Designing a Minibinder for a Universal Stress Protein

The target is a universal stress protein from Bacillaceae: MFKKAVVGVDGSELSIKAITHVLNLKGVISEVDLLFVVDGSHMKVDFSDGWKGLGLSKVKEERLKHLEKEVIESGVCCKKHILRGDPAVGITSFAAANKSDLIVLGSRGLNSLQQFILGSVSEKVLHTSPCTVLIIK

The starting binder is: VYIFFKTKKGRPIFFNLPLDELNAMSLLKAVKKEVKRYKNKGDGEKAKEIKALLKELEKIDRESESFSEAEIISIVFDILAKLAEILD

All structures and binding effects here are computed, not measured.

What's the predicted binding outcome of L22V with F77N? A large reduction from the starting binder, our reference until a design beats it. The binder's loop residue Leu22 rests against target His21, Asn24 and Leu25, while Phe77, in its third helix, meets target Phe2. With a shorter valine and a polar asparagine, no reliable pose emerges. Lost hydrophobic contact is a plausible cause, though we cannot divide the blame.

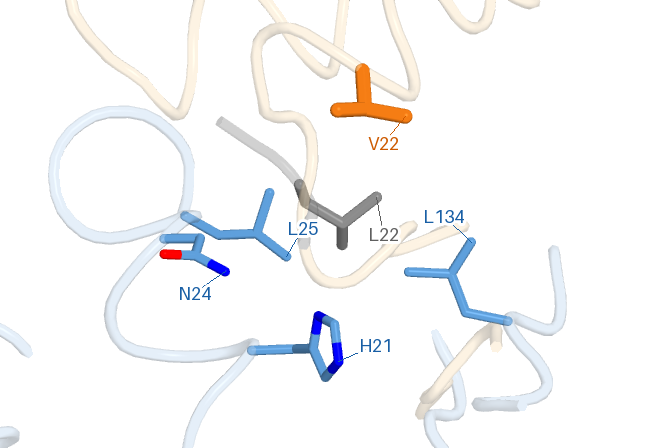
L22V laid onto the earlier pose, with the old side chain gray, the new one orange, and target His21, Asn24, Leu25 and Leu134 blue. Throughout, dashed lines are the polar contacts of just the one model drawn; the description keeps to bonds found in a majority of the models.

Is Y2V with F5W a predicted upgrade over the reference? No, it's a sideways move. Both sit in the binder's first strand. Val2 keeps the backbone hydrogen bond to target Ile135 but gives up tyrosine's packing against Ile135 and Lys137. Trp5 retains the contact with target Thr132 and also reaches Phe2, so loss and gain may cancel.

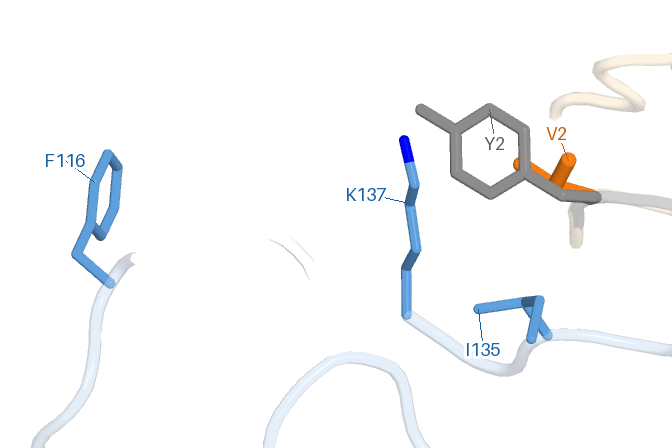
Y2V beside target Phe116, Ile135 and Lys137.

Any binding penalty from S74V with F77V? Yes, a penalty is predicted. In the binder's third helix, position 74 trades target Met1 for Val28, while Val77 still touches target Phe2 and adds Met1. Valine may be a poor substitute for an aromatic ring, but either mutation could be responsible.

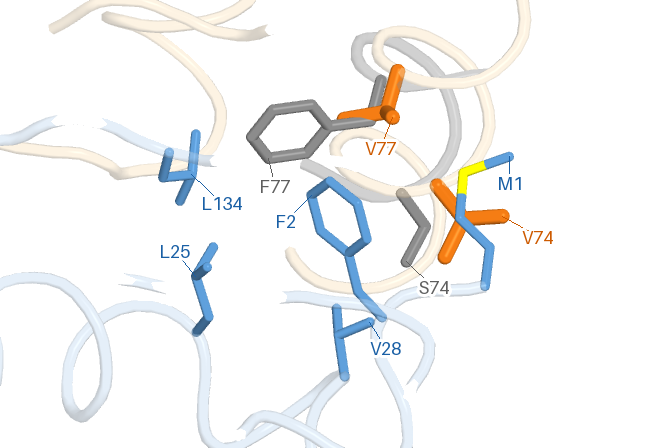
S74V and F77V with target Met1, Phe2, Leu25 and Val28.

Imagine a design that differs from the reference only by F5T. How would its affinity compare? It is predicted to be lower. The binder's Phe5 lies against target Thr132, and threonine replaces that packing with a hydrogen bond. Water competes for such bonds, so this one probably repays too little for the lost ring.

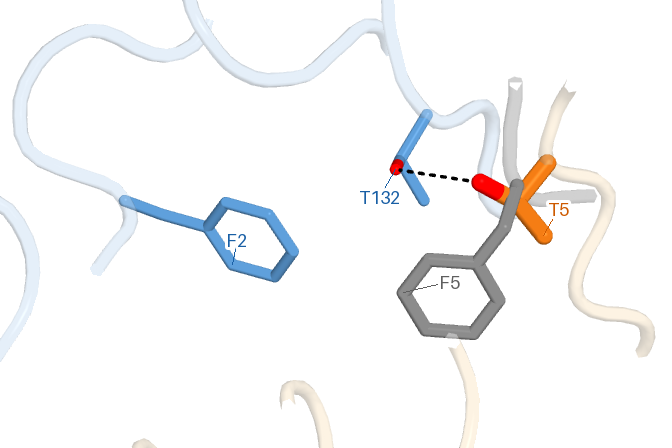
F5T near target Phe2 and Thr132.

Is the I75Y design worse at binding than the reference? No, it is modelled as equivalent. At this position in the binder's third helix, neither isoleucine nor tyrosine makes lasting contact with the target, which likely explains the indifference.

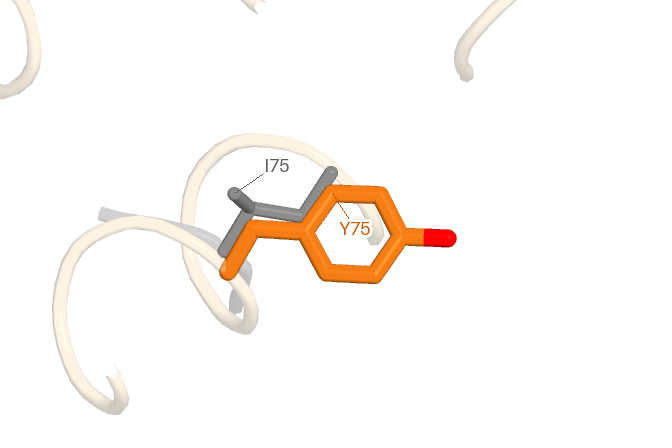
I75Y, with no target residue near enough to draw.

Does K6R help or hurt predicted binding? Neither. Lys6, in the binder's first strand, hydrogen-bonds to the backbone of target Ser129. Arginine, also long and positively charged, preserves that bond and leans on target Pro130, without evident benefit.

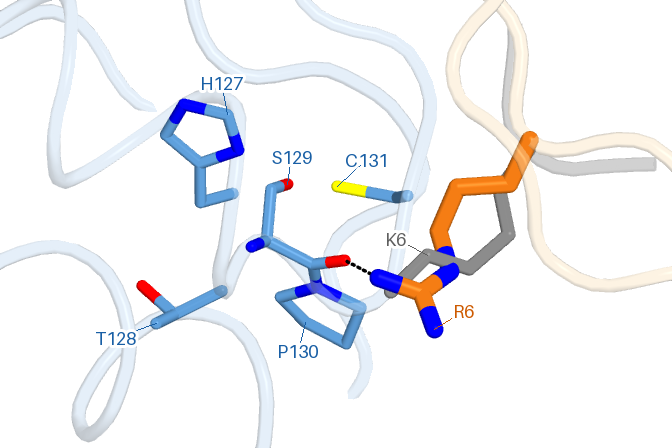
K6R alongside the target stretch from His127 to Cys131.

What does S74R do to computed binding? It brings no meaningful shift. Like the binder's Ser74, arginine touches target Met1, and its longer reach adds a hydrogen bond to the backbone of Gly27. The cost of immobilizing a flexible side chain may offset that bond.

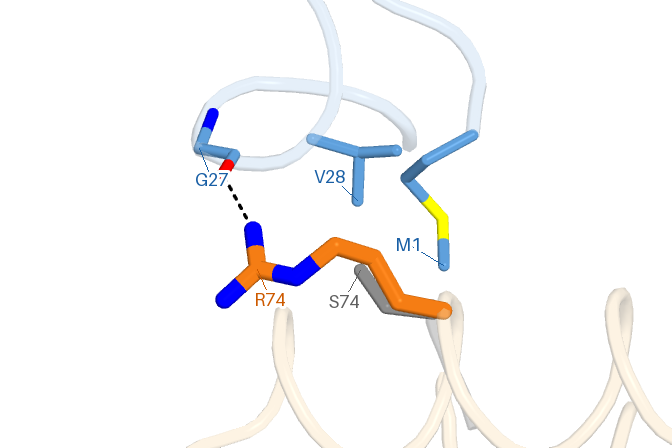
S74R with target Met1, Gly27 and Val28.

Is F4Y with E21V an upgrade? No, it's a predicted downgrade. In the binder's first strand, Tyr4 keeps phenylalanine's contact with target Leu126 and its backbone bond to Val133, but loses Ile135. In the binder's loop, Glu21 grazes target His21 and Asn24, whereas valine finds no steady partner. The pose also shifts. A hydroxyl may suit the hydrophobic patch poorly, though this pair cannot establish that.

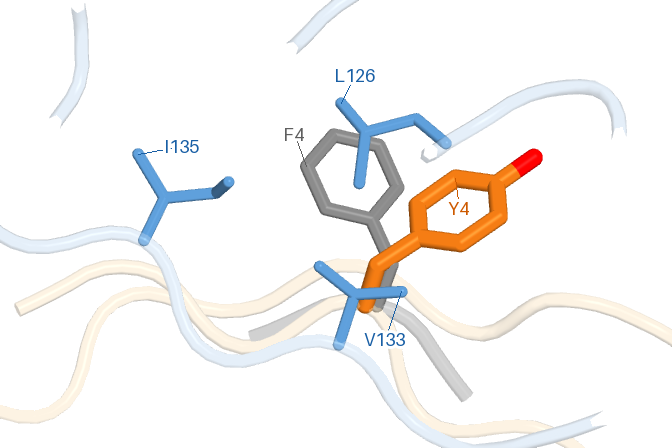
F4Y among target Leu126, Val133 and Ile135.

Any penalty from Y2R? Yes, binding is expected to weaken. The binder's Arg2 keeps the backbone bond to target Ile135, but tyrosine's packing against Ile135 and Lys137 disappears. A positive charge now sits near that target lysine, so repulsion probably adds to the cost.

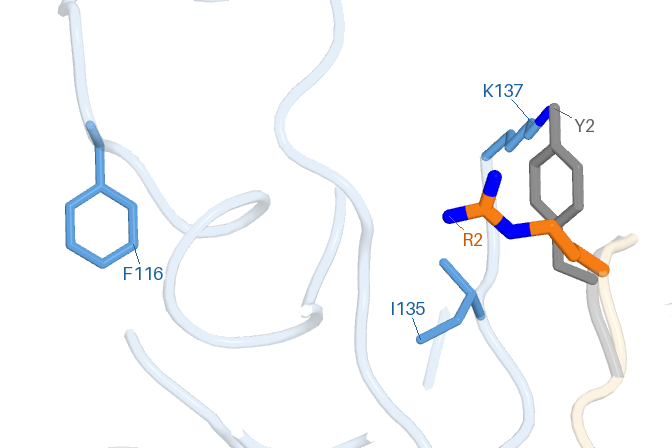
Y2R near target Phe116, Ile135 and Lys137.

Suppose the only mutation is I3K. How would affinity compare? It is predicted to be far lower. Ile3, in the binder's first strand, nestles against target Leu134, and with lysine there the binder cannot be placed with confidence. Burying a charge against a hydrophobic surface is expensive, which is the likely reason.

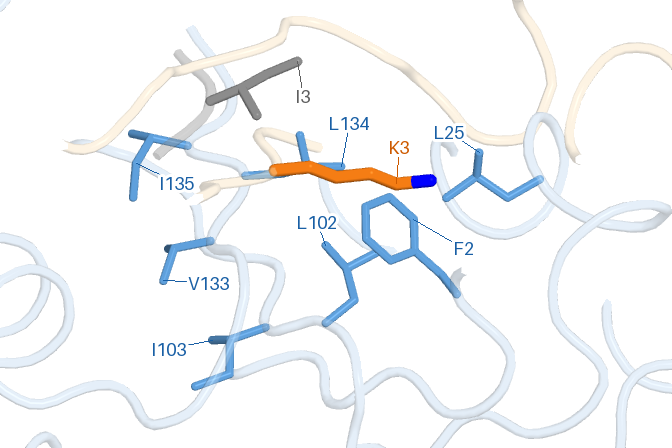
I3K laid onto the earlier pose, with target residues including Phe2, Leu25 and Leu134.

Is the L22E design worse at binding than the reference? Yes, it is modelled as much worse. The binder's Leu22 touches target His21, Asn24 and Leu25, and glutamate holds none of them. The pose moves, and binder Ala70 leaves target Gly27. Leucine seems to anchor this loop to the target helix, where a carboxylate may prefer water.

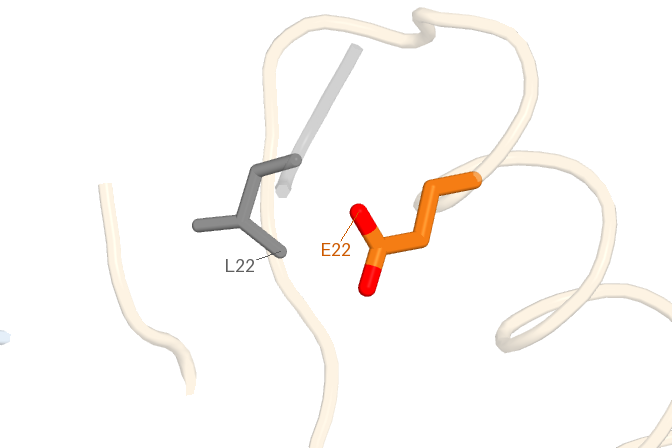
L22E with the old binder laid onto the new pose and no target residue close enough to draw.

Does Y2F with L22H help or hurt? It hurts predicted binding. The binder's Phe2 keeps the backbone bond to target Ile135 and the contact with Lys137, while its other packing moves from Ile135 to Phe116. Binder His22 loses leucine's hold on the target helix. That loss looks the likelier cause, although neither mutation is tested alone.

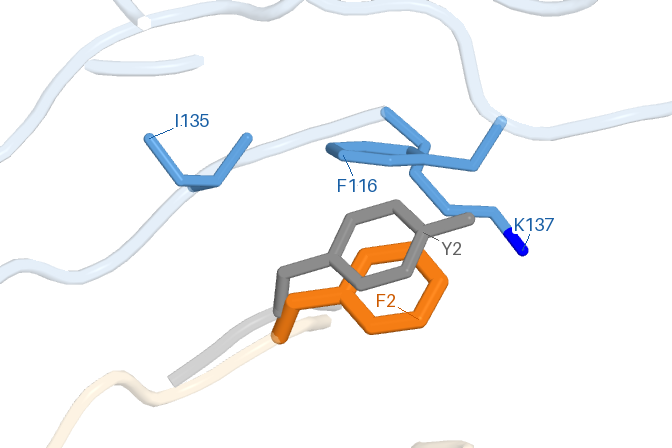
Y2F beside target Phe116, Ile135 and Lys137.

What's the predicted binding outcome of F5D? A reduction. Like threonine, aspartate at binder position 5 exchanges packing against target Thr132 for a hydrogen bond to it. Two small polar replacements now suggest that a broad nonpolar surface is worth more here.

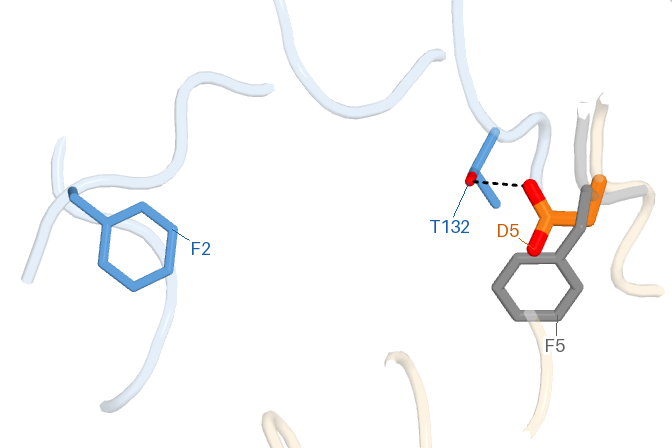
F5D near target Phe2 and Thr132.

Is P12H an upgrade over the reference? Yes, it's a predicted upgrade, and this design becomes the reference. Pro12, in the binder's second strand, has no stable target contact. Histidine settles against target Ser129 and hydrogen-bonds to the backbone of Leu126 and Cys131. Its ring offers polar groups that proline lacks, plausibly extending the interface without sacrificing existing packing.

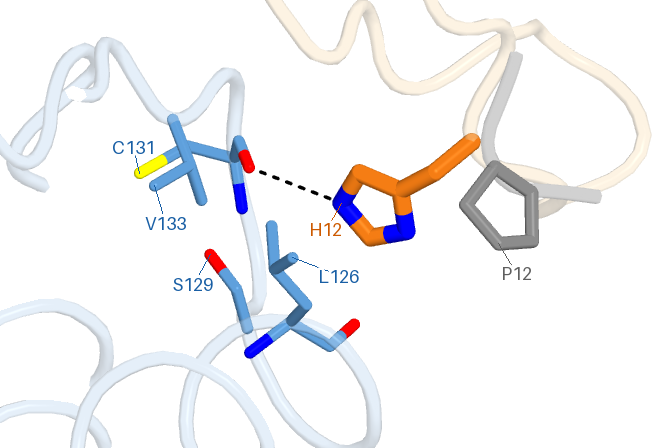
P12H with target Leu126, Ser129, Cys131 and Val133.

Any binding penalty from adding A70Q? None is predicted, and no bonus either. In the binder's third helix, alanine and glutamine both rest on target Gly27. The longer side chain finds no new partner, and alanine stays.

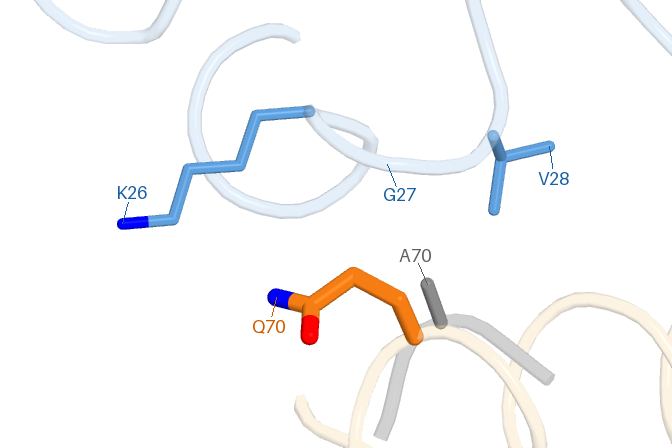
A70Q beside target Lys26, Gly27 and Val28.

Picture the reference with Y2F and F77Q. How would its affinity compare? It is computed to be far lower. The binder's Phe2 holds target Ile135 and Lys137 but loses Phe116, which tyrosine touches in this reference. Binder Gln77 still meets target Phe2, bonds to its backbone and reaches Met1. These contacts hardly explain so large a drop, though every design that removes the binder's Phe77 ring has suffered.

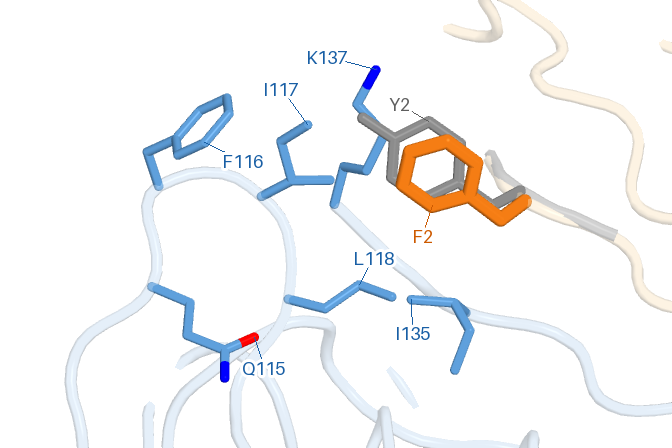
Y2F with target residues including Phe116, Ile135 and Lys137.

Is the design with E21Q and L22H worse than the reference? Yes, its predicted binding is weaker. The binder's loop gives up both Glu21's faint touch and Leu22's packing on the target helix, and neither replacement engages steadily. Both designs carrying His22 lose ground with different companions, which again casts suspicion on removing leucine.

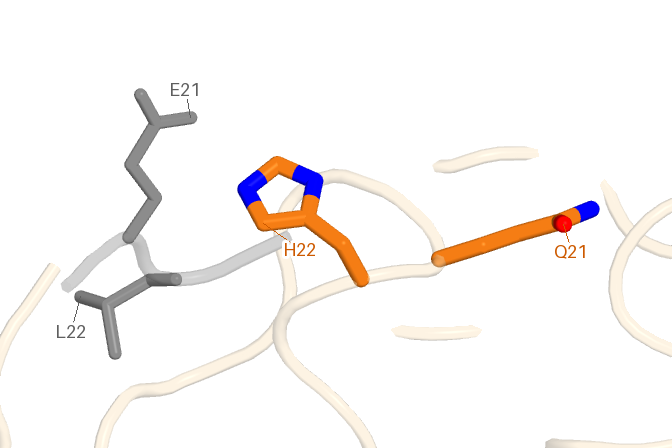
E21Q and L22H with the old binder laid onto the new pose and no target residue within drawing range.

Does S74R with D78E help or hurt? It helps predicted binding, and both mutations are kept. In the binder's third helix, Ser74 of this reference only brushes target Met1 and Val28, and arginine similarly skims Gly27 and Val28. Binder Asp78 scarcely reaches target Met1, whereas glutamate, one methylene longer, lies against it. S74R was neutral in the earlier reference, so that extra reach may matter, but without D78E alone the credit belongs to the pair.

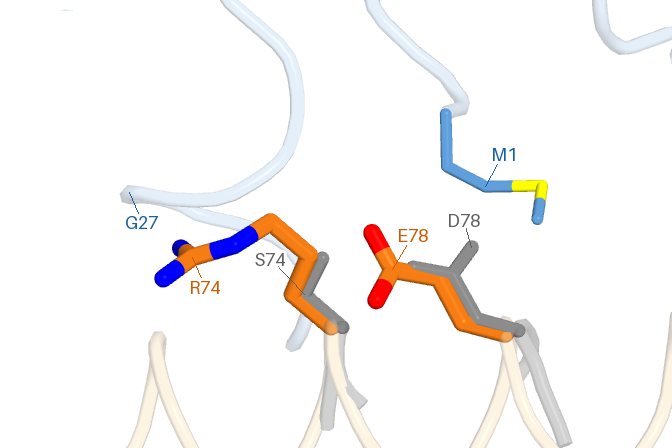
S74R and D78E with target Met1 and Gly27.

The best design overall carries P12H, S74R and D78E, has a confidently modelled interface, and is predicted to bind better than the start: VYIFFKTKKGRHIFFNLPLDELNAMSLLKAVKKEVKRYKNKGDGEKAKEIKALLKELEKIDRESESFSEAEIIRIVFEILAKLAEILD

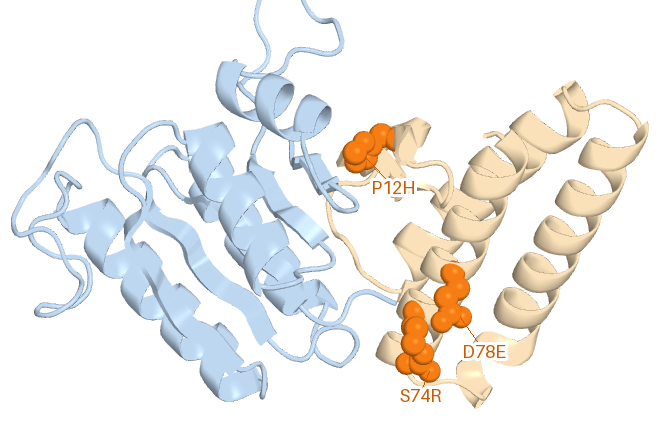
The final complex, with the target pale blue, the binder pale orange, and the side chains from P12H, S74R and D78E as orange spheres.

So what does this target want? The predictions favor a binder strand that pairs its backbone with target Val133 and Ile135 and surrounds those bonds with largely hydrophobic side chains. Binder Val1 and Ile3 cover target Leu134, Tyr2 and Phe4 share target Phe116 and Ile135, and Phe5 meets target Phe2 and Thr132. Beyond the strand, they favor leucine at binder position 22 against the target helix, and Ala70, Ile73 and Phe77 against target Gly27, Val28 and Phe2, although the case for an aromatic at 77 rests on paired mutations.

Polar side chains are favored where they complement that packing: lysine or arginine at binder position 6 and histidine at 12 for the backbone of the target loop from Ser129 to Cys131, and glutamate at 78, accompanied by Arg74, beside target Met1. The predictions discourage positive charge at binder positions 2 and 3, negative charge at 22, and trading a well-packed ring for a hydrogen bond.